# Side-chain swaps in a minibinder against SCAI

The target was the arthropod protein SCAI, possibly a single domain of it. The site was a mostly helical surface, with aromatic and aliphatic side chains set among polar ones.

Target sequence: MCFFYPTEQLQHNGSLFTLFLHSPLTAFCLICNILTVKMHLWERANSYVDRFITEASRLFTSKVKPDVSYIQFFGDDFLRLLLLRYVFCHVVLRHHRAFVGEQYLPRCQPPLPLASFLDEISLKKYVRELAKHLDVLSHFENFE

Starting minibinder, 76 residues: SAIEKAVEILKTEFGPSYDSIAKELEKAIKEGDSKEVLLIILNFILAHPDRFAEIKKSDPDLYKDFIDSLKDIYNQ

Computed backbone of the complex, before any changes:
């Protein structure tokens, strides 16, 4: 689901996409060159990630008519979490200045709808608030 | 192991369709890249939704064993 990356930080430890699936806030900090985060800032940042996941789950069940393959993913708590973290990765990279172009975006088959889901203003809002909280808003663009 | 269990289930339940990922998956296993193993398997089950849904419906215990093996791979 994840393609070629511009940075080759730890190739033997997996891809950037895999890091987003395992530790989404850690992956976010990595692409924003954040080396250290105070504990209370970390905890608040995680709350924005959690709010994103919750909102993505709500939109998926209320607005998206997903392909049958995604229905199966959503029916299992573990597979659902991985799918929602994929969505987080996609929205984050789509708006990060260093990841210009479709070759950097994680892909899924069948594709999730862009306009009715991946480009939803409420999802972009939580990414924007996370970036603002961690003082990295300048790394991002086109939240409007 | 969790990887061996997941592969056994894939071979048994997806039959010839498994051949499409066998070489790539065996390479990732030999290299010890458990995250790549997980990604290959996830992409495969997304590509075979009808069979995956049928397994869940007809053999829920096997389905649970498969999901548990994926969770174990994820935590490596």
């Amino acid at each position: 689901m994840c393609f070629f990356y511009p940075t080759e930080q730890l190739q033997h430890n997996g891809s950037l996409f895999t890091l987003f699936l395992h530790s989404p806030l850690t992956a976010f900090c990595l692409i924003c060159n954040i080396l250290t985060v105070k504990m209370h800032l970390w905890e608040r940042a995680n709350s924005y990630v959690d709010r994103f996941i919750t909102e993505a789950s709500r939109l998926f069940t209320s607005k998206v008519k997903p392909d049958v393959s995604y229905i199966q993913f959503f029916g299992d708590d573990f597979l659902r979490l991985l799918l929602l973290r994929y969505v987080f990765c996609h929205v984050v990279l789509r708006h990060h200045r260093a990841f210009v172009g479709e070759q950097y975006l994680p892909r899924c088959q069948p594709p999730l709808p862009l306009a009715s889901f991946l480009d939803e203003i409420s999802l972009k809002k939580y990414v924007r608030e996370l970036a603002k909280h961690l003082d990295v808003l300048s790394h991002f663009e086109n939240f409007e | 192991s969790a990887i061996e269990k997941a592969v056994e289930i894939l071979k048994t339940e997806f039959g010839p369709s498994y051949d499409s990922i066998a070489k790539e998956l065996e390479k990732a296993i030999k290299e010890g890249d458990s995250k790549e193993v997980l990604l290959i398997i996830l992409n495969f089950i997304l590509a075979h939704p009808d069979r995956f849904a049928e397994i869940k419906k007809s053999d829920p215990d096997l389905y649970k064993d498969f999901i548990d093996s994926l969770k174990d791979i994820y935590n490596q």

Structures and outcomes were computed rather than measured, with each swap judged by how a predictive model rated the interface. Each mutant was built on and compared with the template, meaning the best design up to that point.

## K35L

Binder K35, in helix 3, rested against target T18. Swapping it for leucine was predicted to be neutral, and the template kept lysine. Leucine made the same contact, which suggested that it depended on the carbon chain more than the charge.

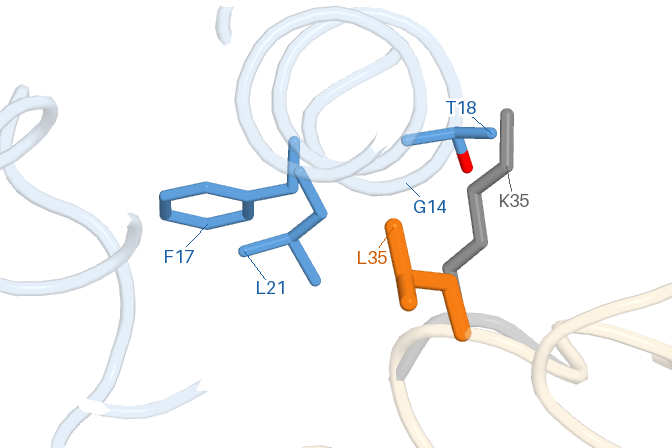
K35L beside target G14, F17, T18 and L21, with the old side chain gray, the new one orange and target residues blue. In every panel, a dashed line is a polar contact in that particular model; the discussion ignores those that don't recur across predictions.

## I45N+Y63E+Y74L

Binder I45, in helix 3, lay against target F73. In helix 5, Y63 grazed target Q72, D76 and L79, while binder Y74 met target H22, F78 and L82 and hydrogen-bonded to R85 and the L21 backbone.

Together, the swaps were computed to be highly unfavorable and were dropped. The mutant could not be placed reliably on the target. Losing nonpolar surface or the tyrosine's hydrogen bonds may have mattered, but no single swap could be blamed.

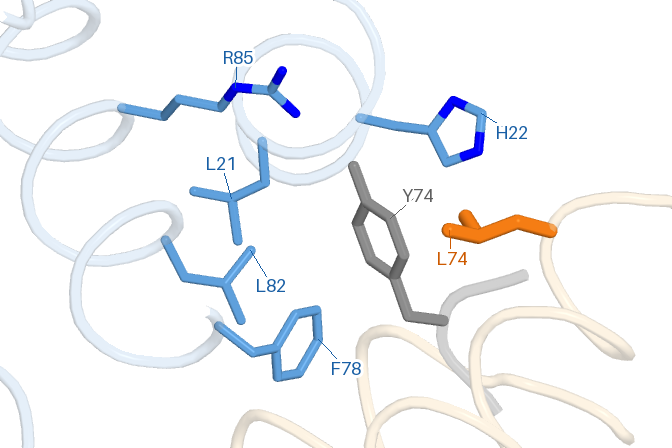
Y74L overlaid on the template's pose, near target H22, F78, L82 and R85.

## L70R

Arginine replaced L70, a helix 5 residue that only brushed target F78. This was predicted to destabilize the complex severely, so leucine stayed. No dependable binding mode emerged. So light a contact hardly explained the result, though a long, charged side chain might have upset the binder's own packing.

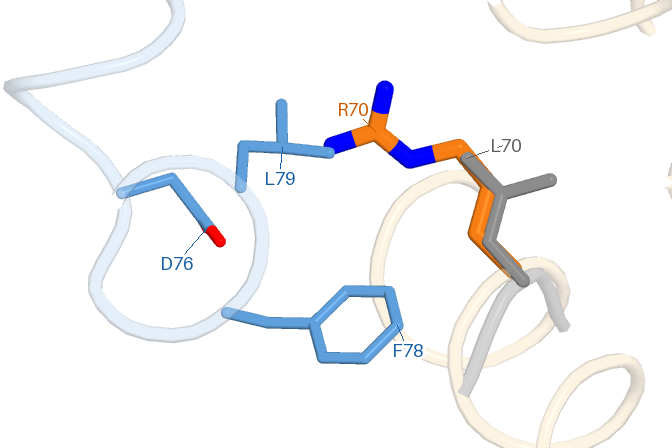
L70R overlaid on the template's pose, near target D76, F78 and L79.

## F52Y

F52, in binder helix 4, leaned on target Q72 and L79. Adding a hydroxyl was predicted to be harmful, and the swap was discarded. The binder's placement became uncertain, perhaps because the new polar group lacked room or a hydrogen-bond partner.

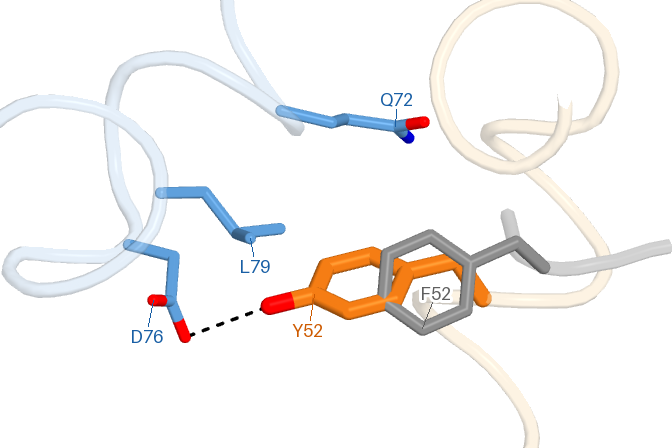
F52Y with target Q72, D76 and L79.

## P49V

Binder P49, in helix 4, sat against target V68 and S69. Valine was predicted to be strongly beneficial, and this mutant became the template.

The binder shifted on the target. V49 nestled against target S69, Y70 and P110 and formed a backbone-to-backbone hydrogen bond with Q109. Binder L46 also bonded to that backbone and reached target P106, while binder N43 gained a hydrogen bond to target Y86. In exchange, binder F52 left target Q72 and L79, and binder I67 left target D76.

Proline restricts the backbone and has no amide hydrogen to donate. Replacing it plausibly allowed this segment to pair with the target's loop.

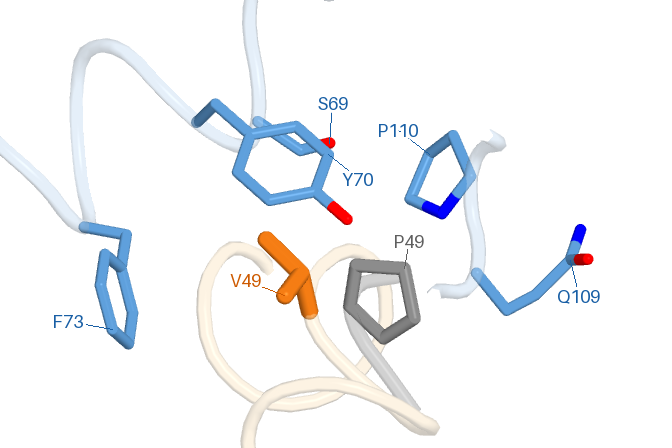
P49V with the old binder overlaid on the new pose, among target S69, Y70, F73, Q109 and P110.

## N43D

In binder helix 3, N43 now hydrogen-bonded to target Y86. Aspartate was computed to make little difference and was not adopted. The bond persisted, probably because either side chain can accept a hydrogen bond from a tyrosine hydroxyl.

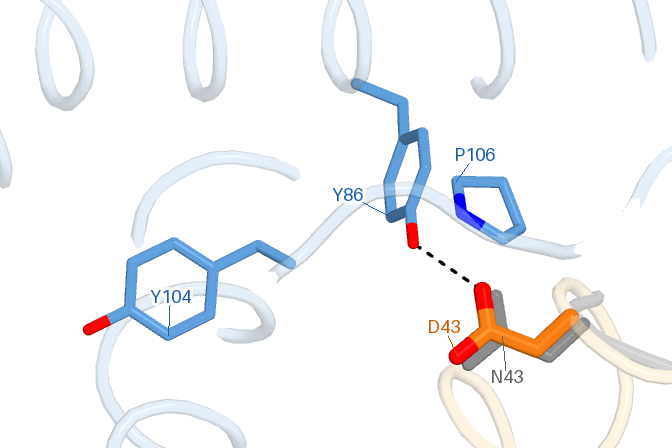
N43D with target Y86, Y104 and P106.

## V49E

Glutamate replaced binder V49, which touched target S69, Y70 and P110 and bonded to the Q109 backbone. The swap was predicted to be highly deleterious and was rejected. The model found no trustworthy pose. A carboxylate is costly to strip of water and likely suited these ring-lined surroundings poorly.

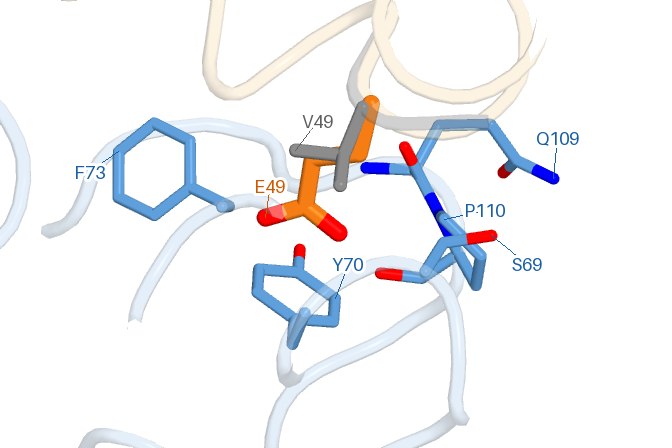
V49E overlaid on the template's pose, near target S69, Y70, Q109 and P110.

## V49A

Alanine shortened the same valine, trimming the side chain that met target S69, Y70 and P110. The result was computed to be very unfavorable, and valine remained. Again the pose was unresolved. Alanine and glutamate both have a backbone amide hydrogen, so removing proline was apparently insufficient without valine's nonpolar bulk.

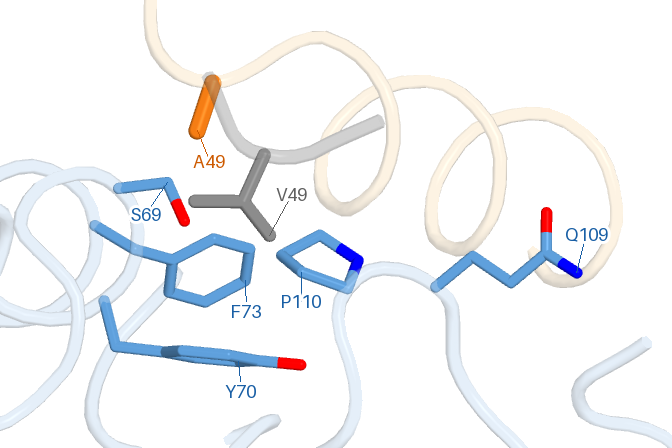
V49A with target S69, Y70, F73 and P110.

## L38Q

L38, in binder helix 3, made only glancing contact with target L82. Glutamine was predicted to destabilize the complex and was not kept. It skimmed target H22 instead. Binder L46 moved from target F73 to Y86, binder K35 lost target H22, and binder N43 lost its bond to target Y86. The leucine may therefore have helped position its helix.

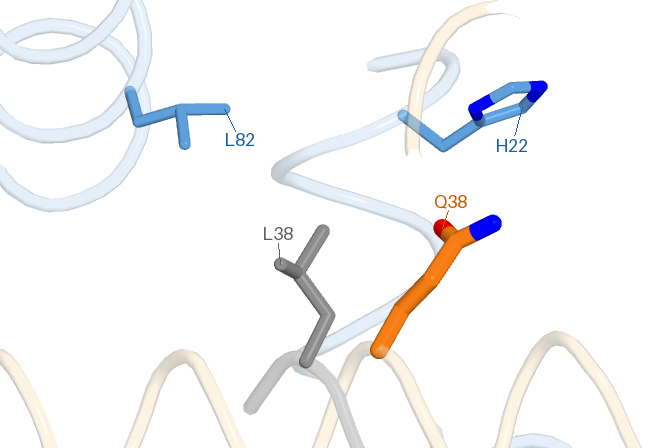
L38Q with target H22 and L82.

## Y74E

In this template, binder Y74 lay against target H22, F78 and L82 and hydrogen-bonded to R85. A swap to glutamate was predicted to be very harmful, leaving the template unchanged.

Of those partners, only H22 remained. Binder N43 and L46 picked up target F17, but K35 on the binder lost target T18 and H22, and the hydrogen bond to target Y86 disappeared. A negative charge near target R85 seemed no substitute for the ring.

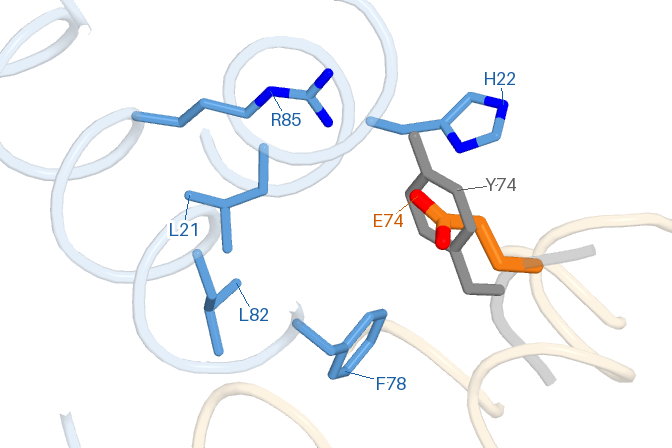
Y74E with target H22, F78, L82 and R85.

## Y74Q

Glutamine put an uncharged amide in place of the same tyrosine, between target H22, F78, L82 and R85. It was computed to be strongly unfavorable and was set aside.

Q74 merely grazed target H22 and F78, and the binder shifted. New contacts with target C108 and L79 came with the loss of binder K35's packing and N43's hydrogen bond. The missing ring, more than charge, was the likely problem shared with glutamate.

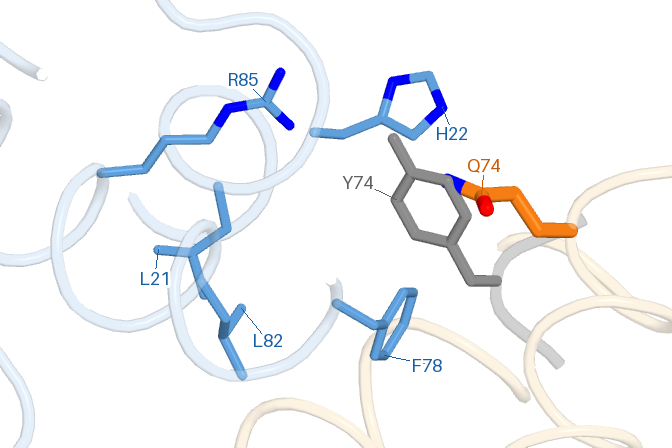
Y74Q with target H22, F78, L82 and R85.

## D50S

Binder D50, in helix 4, rested on target P110. Serine was predicted to be helpful and joined V49 in the template. It only lightly touched target S69, Q109 and P110, so added contact did not explain the gain. Removing a charge beside the loop may have lowered the cost of shedding water.

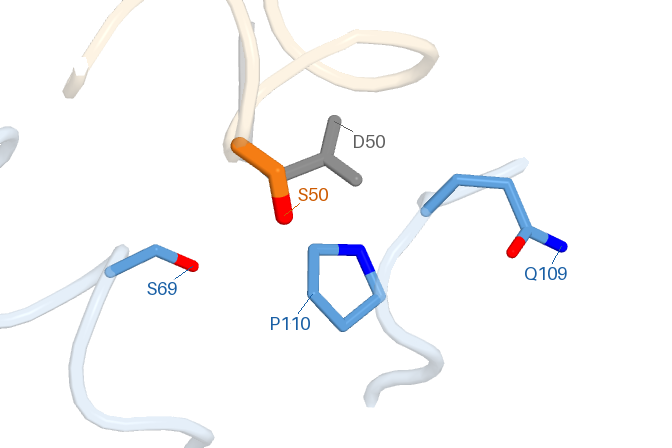
D50S with target S69, Q109 and P110.

## L39M

L39, in binder helix 3, fitted against target F17, T18 and Y86. Methionine was predicted to be severely deleterious, so leucine was retained. The new side chain kept target F17 and T18 but traded Y86 for G14. Both residues are nonpolar, which suggested that leucine's branched shape mattered.

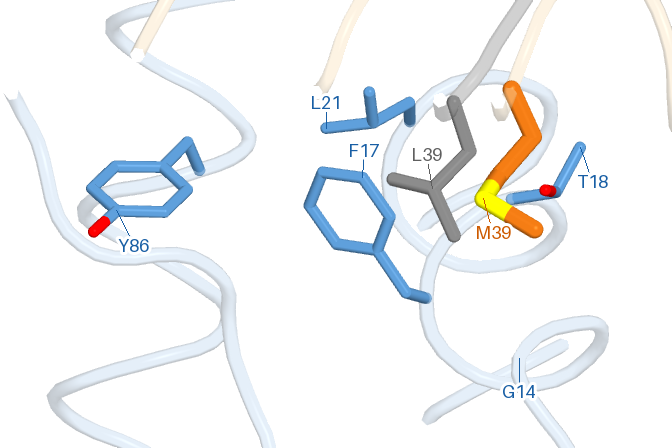
L39M with target G14, F17, T18 and Y86.

## Y74F

This swap removed only the hydroxyl of binder Y74, which bonded to target R85 while the ring met H22, F78 and L82. It was computed to be unfavorable and was not carried forward.

Phenylalanine kept the ring contacts and a backbone hydrogen bond to target H22, and added L21, but lost the R85 bond. Binder K35 and L39 also slipped off target T18. The penalty was milder than for glutamate or glutamine on the previous template, consistent with both ring and hydroxyl contributing.

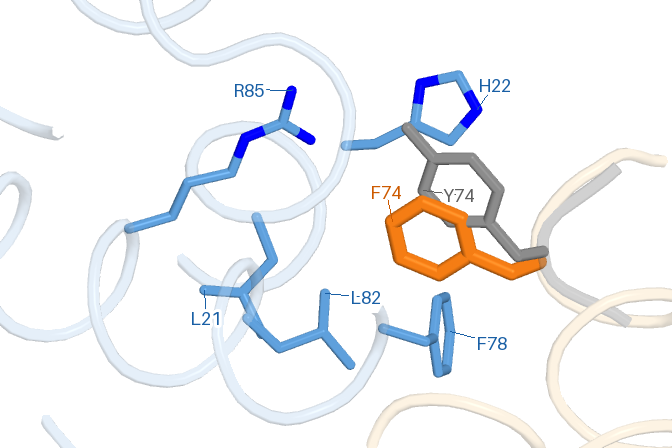
Y74F with target L21, H22, F78, L82 and R85.

## L42F

Binder L42, in helix 3, contacted target L21 and L82. Phenylalanine was predicted to stabilize the complex and entered the template. Its ring lay against target L82, L83 and Y86, probably filling this hydrophobic patch more completely.

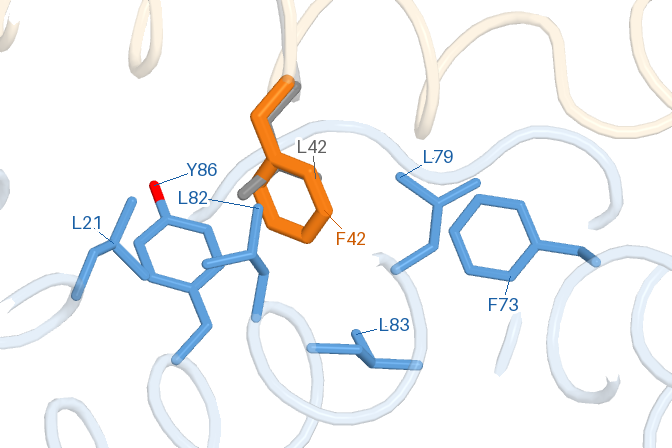
L42F with target L21, L82, L83 and Y86.

## S20E+N43Q+A53H

Binder S20, in helix 2, had no persistent target contact. N43 in helix 3 bonded to target Y86, and A53 in helix 4 touched target S69. The combination was predicted to be beneficial and became the template.

Binder E20 still lacked a steady partner, while Q43 and H53 kept their predecessors' contacts. Binder V49 gained a backbone hydrogen bond to target Q72, whereas binder K56 lost its bond to that residue's backbone and binder L46 left target L83. A subtle repacking may have helped, but the gain could not be assigned to one swap.

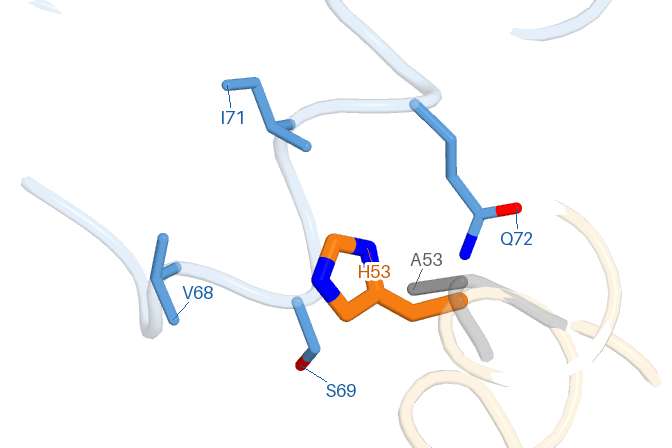
A53H with target V68, S69, I71 and Q72.

## I67V

I67, in binder helix 5, pressed against target L79. Shortening it to valine was predicted to be neutral, and isoleucine stayed. Valine held the same contact, while binder F52 reached target Q72 and L79 and binder L70 reached target F78. These neighbors may have compensated for the smaller side chain.

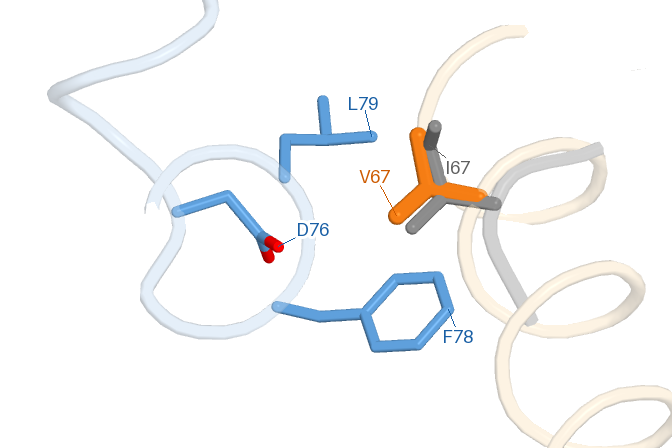
I67V with target D76, F78 and L79.

## E36L

Binder E36, in helix 3, skirted target G14 and T18. Leucine was predicted to be harmless but no help, and was not adopted. It only brushed target T18, so this position was probably too peripheral for a nonpolar side chain to add much.

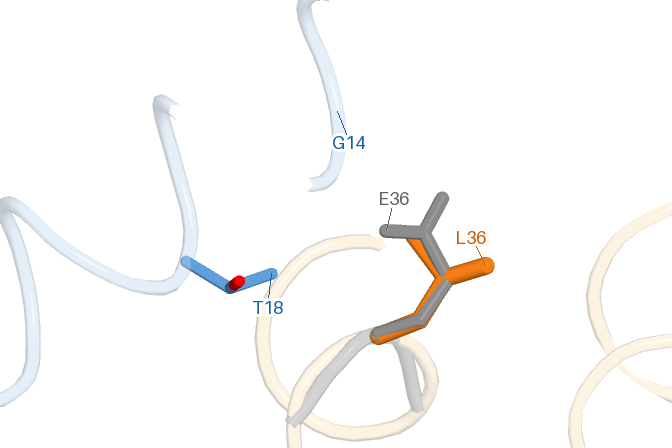
E36L with target G14 and T18.

## The final design and what the target favored

The best design carried S20E+L42F+N43Q+P49V+D50S+A53H. It was computed to be far more favorable than the start, with a confidently modelled interface.

Final sequence: SAIEKAVEILKTEFGPSYDEIAKELEKAIKEGDSKEVLLIIFQFILAHVSRFHEIKKSDPDLYKDFIDSLKDIYNQ

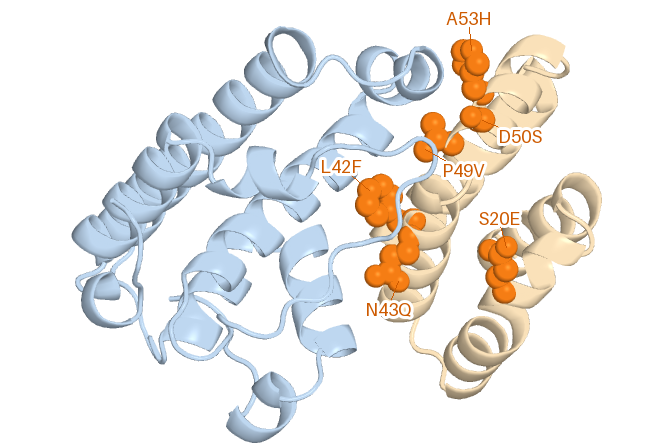
The whole final complex, with the target pale blue, the binder pale orange and side chains that differ from the start as orange spheres.

The predictions favored well-fitted nonpolar side chains supported by hydrogen bonds. In binder helix 3, that meant branched leucine at 39 against target F17 and T18, phenylalanine at 42 against target L82, L83 and Y86, and a hydrogen-bond partner for Y86 at 43. Binder L46 and V49 packed around target F73 and paired with the target's Q109 backbone, with serine preferred to aspartate at binder position 50. In helix 5, tyrosine at 74 supplied both a ring for target H22, F78 and L82 and a hydroxyl for R85. Binder K35, H53, Y63, I67 and K71 completed the interface.

The predictions argued against proline, alanine or glutamate at binder position 49, methionine at 39, and losing either the ring or the hydroxyl at 74. The more polar replacements tried at binder L38, F52 and L70 were also disfavored, even where the original residue scarcely met the target.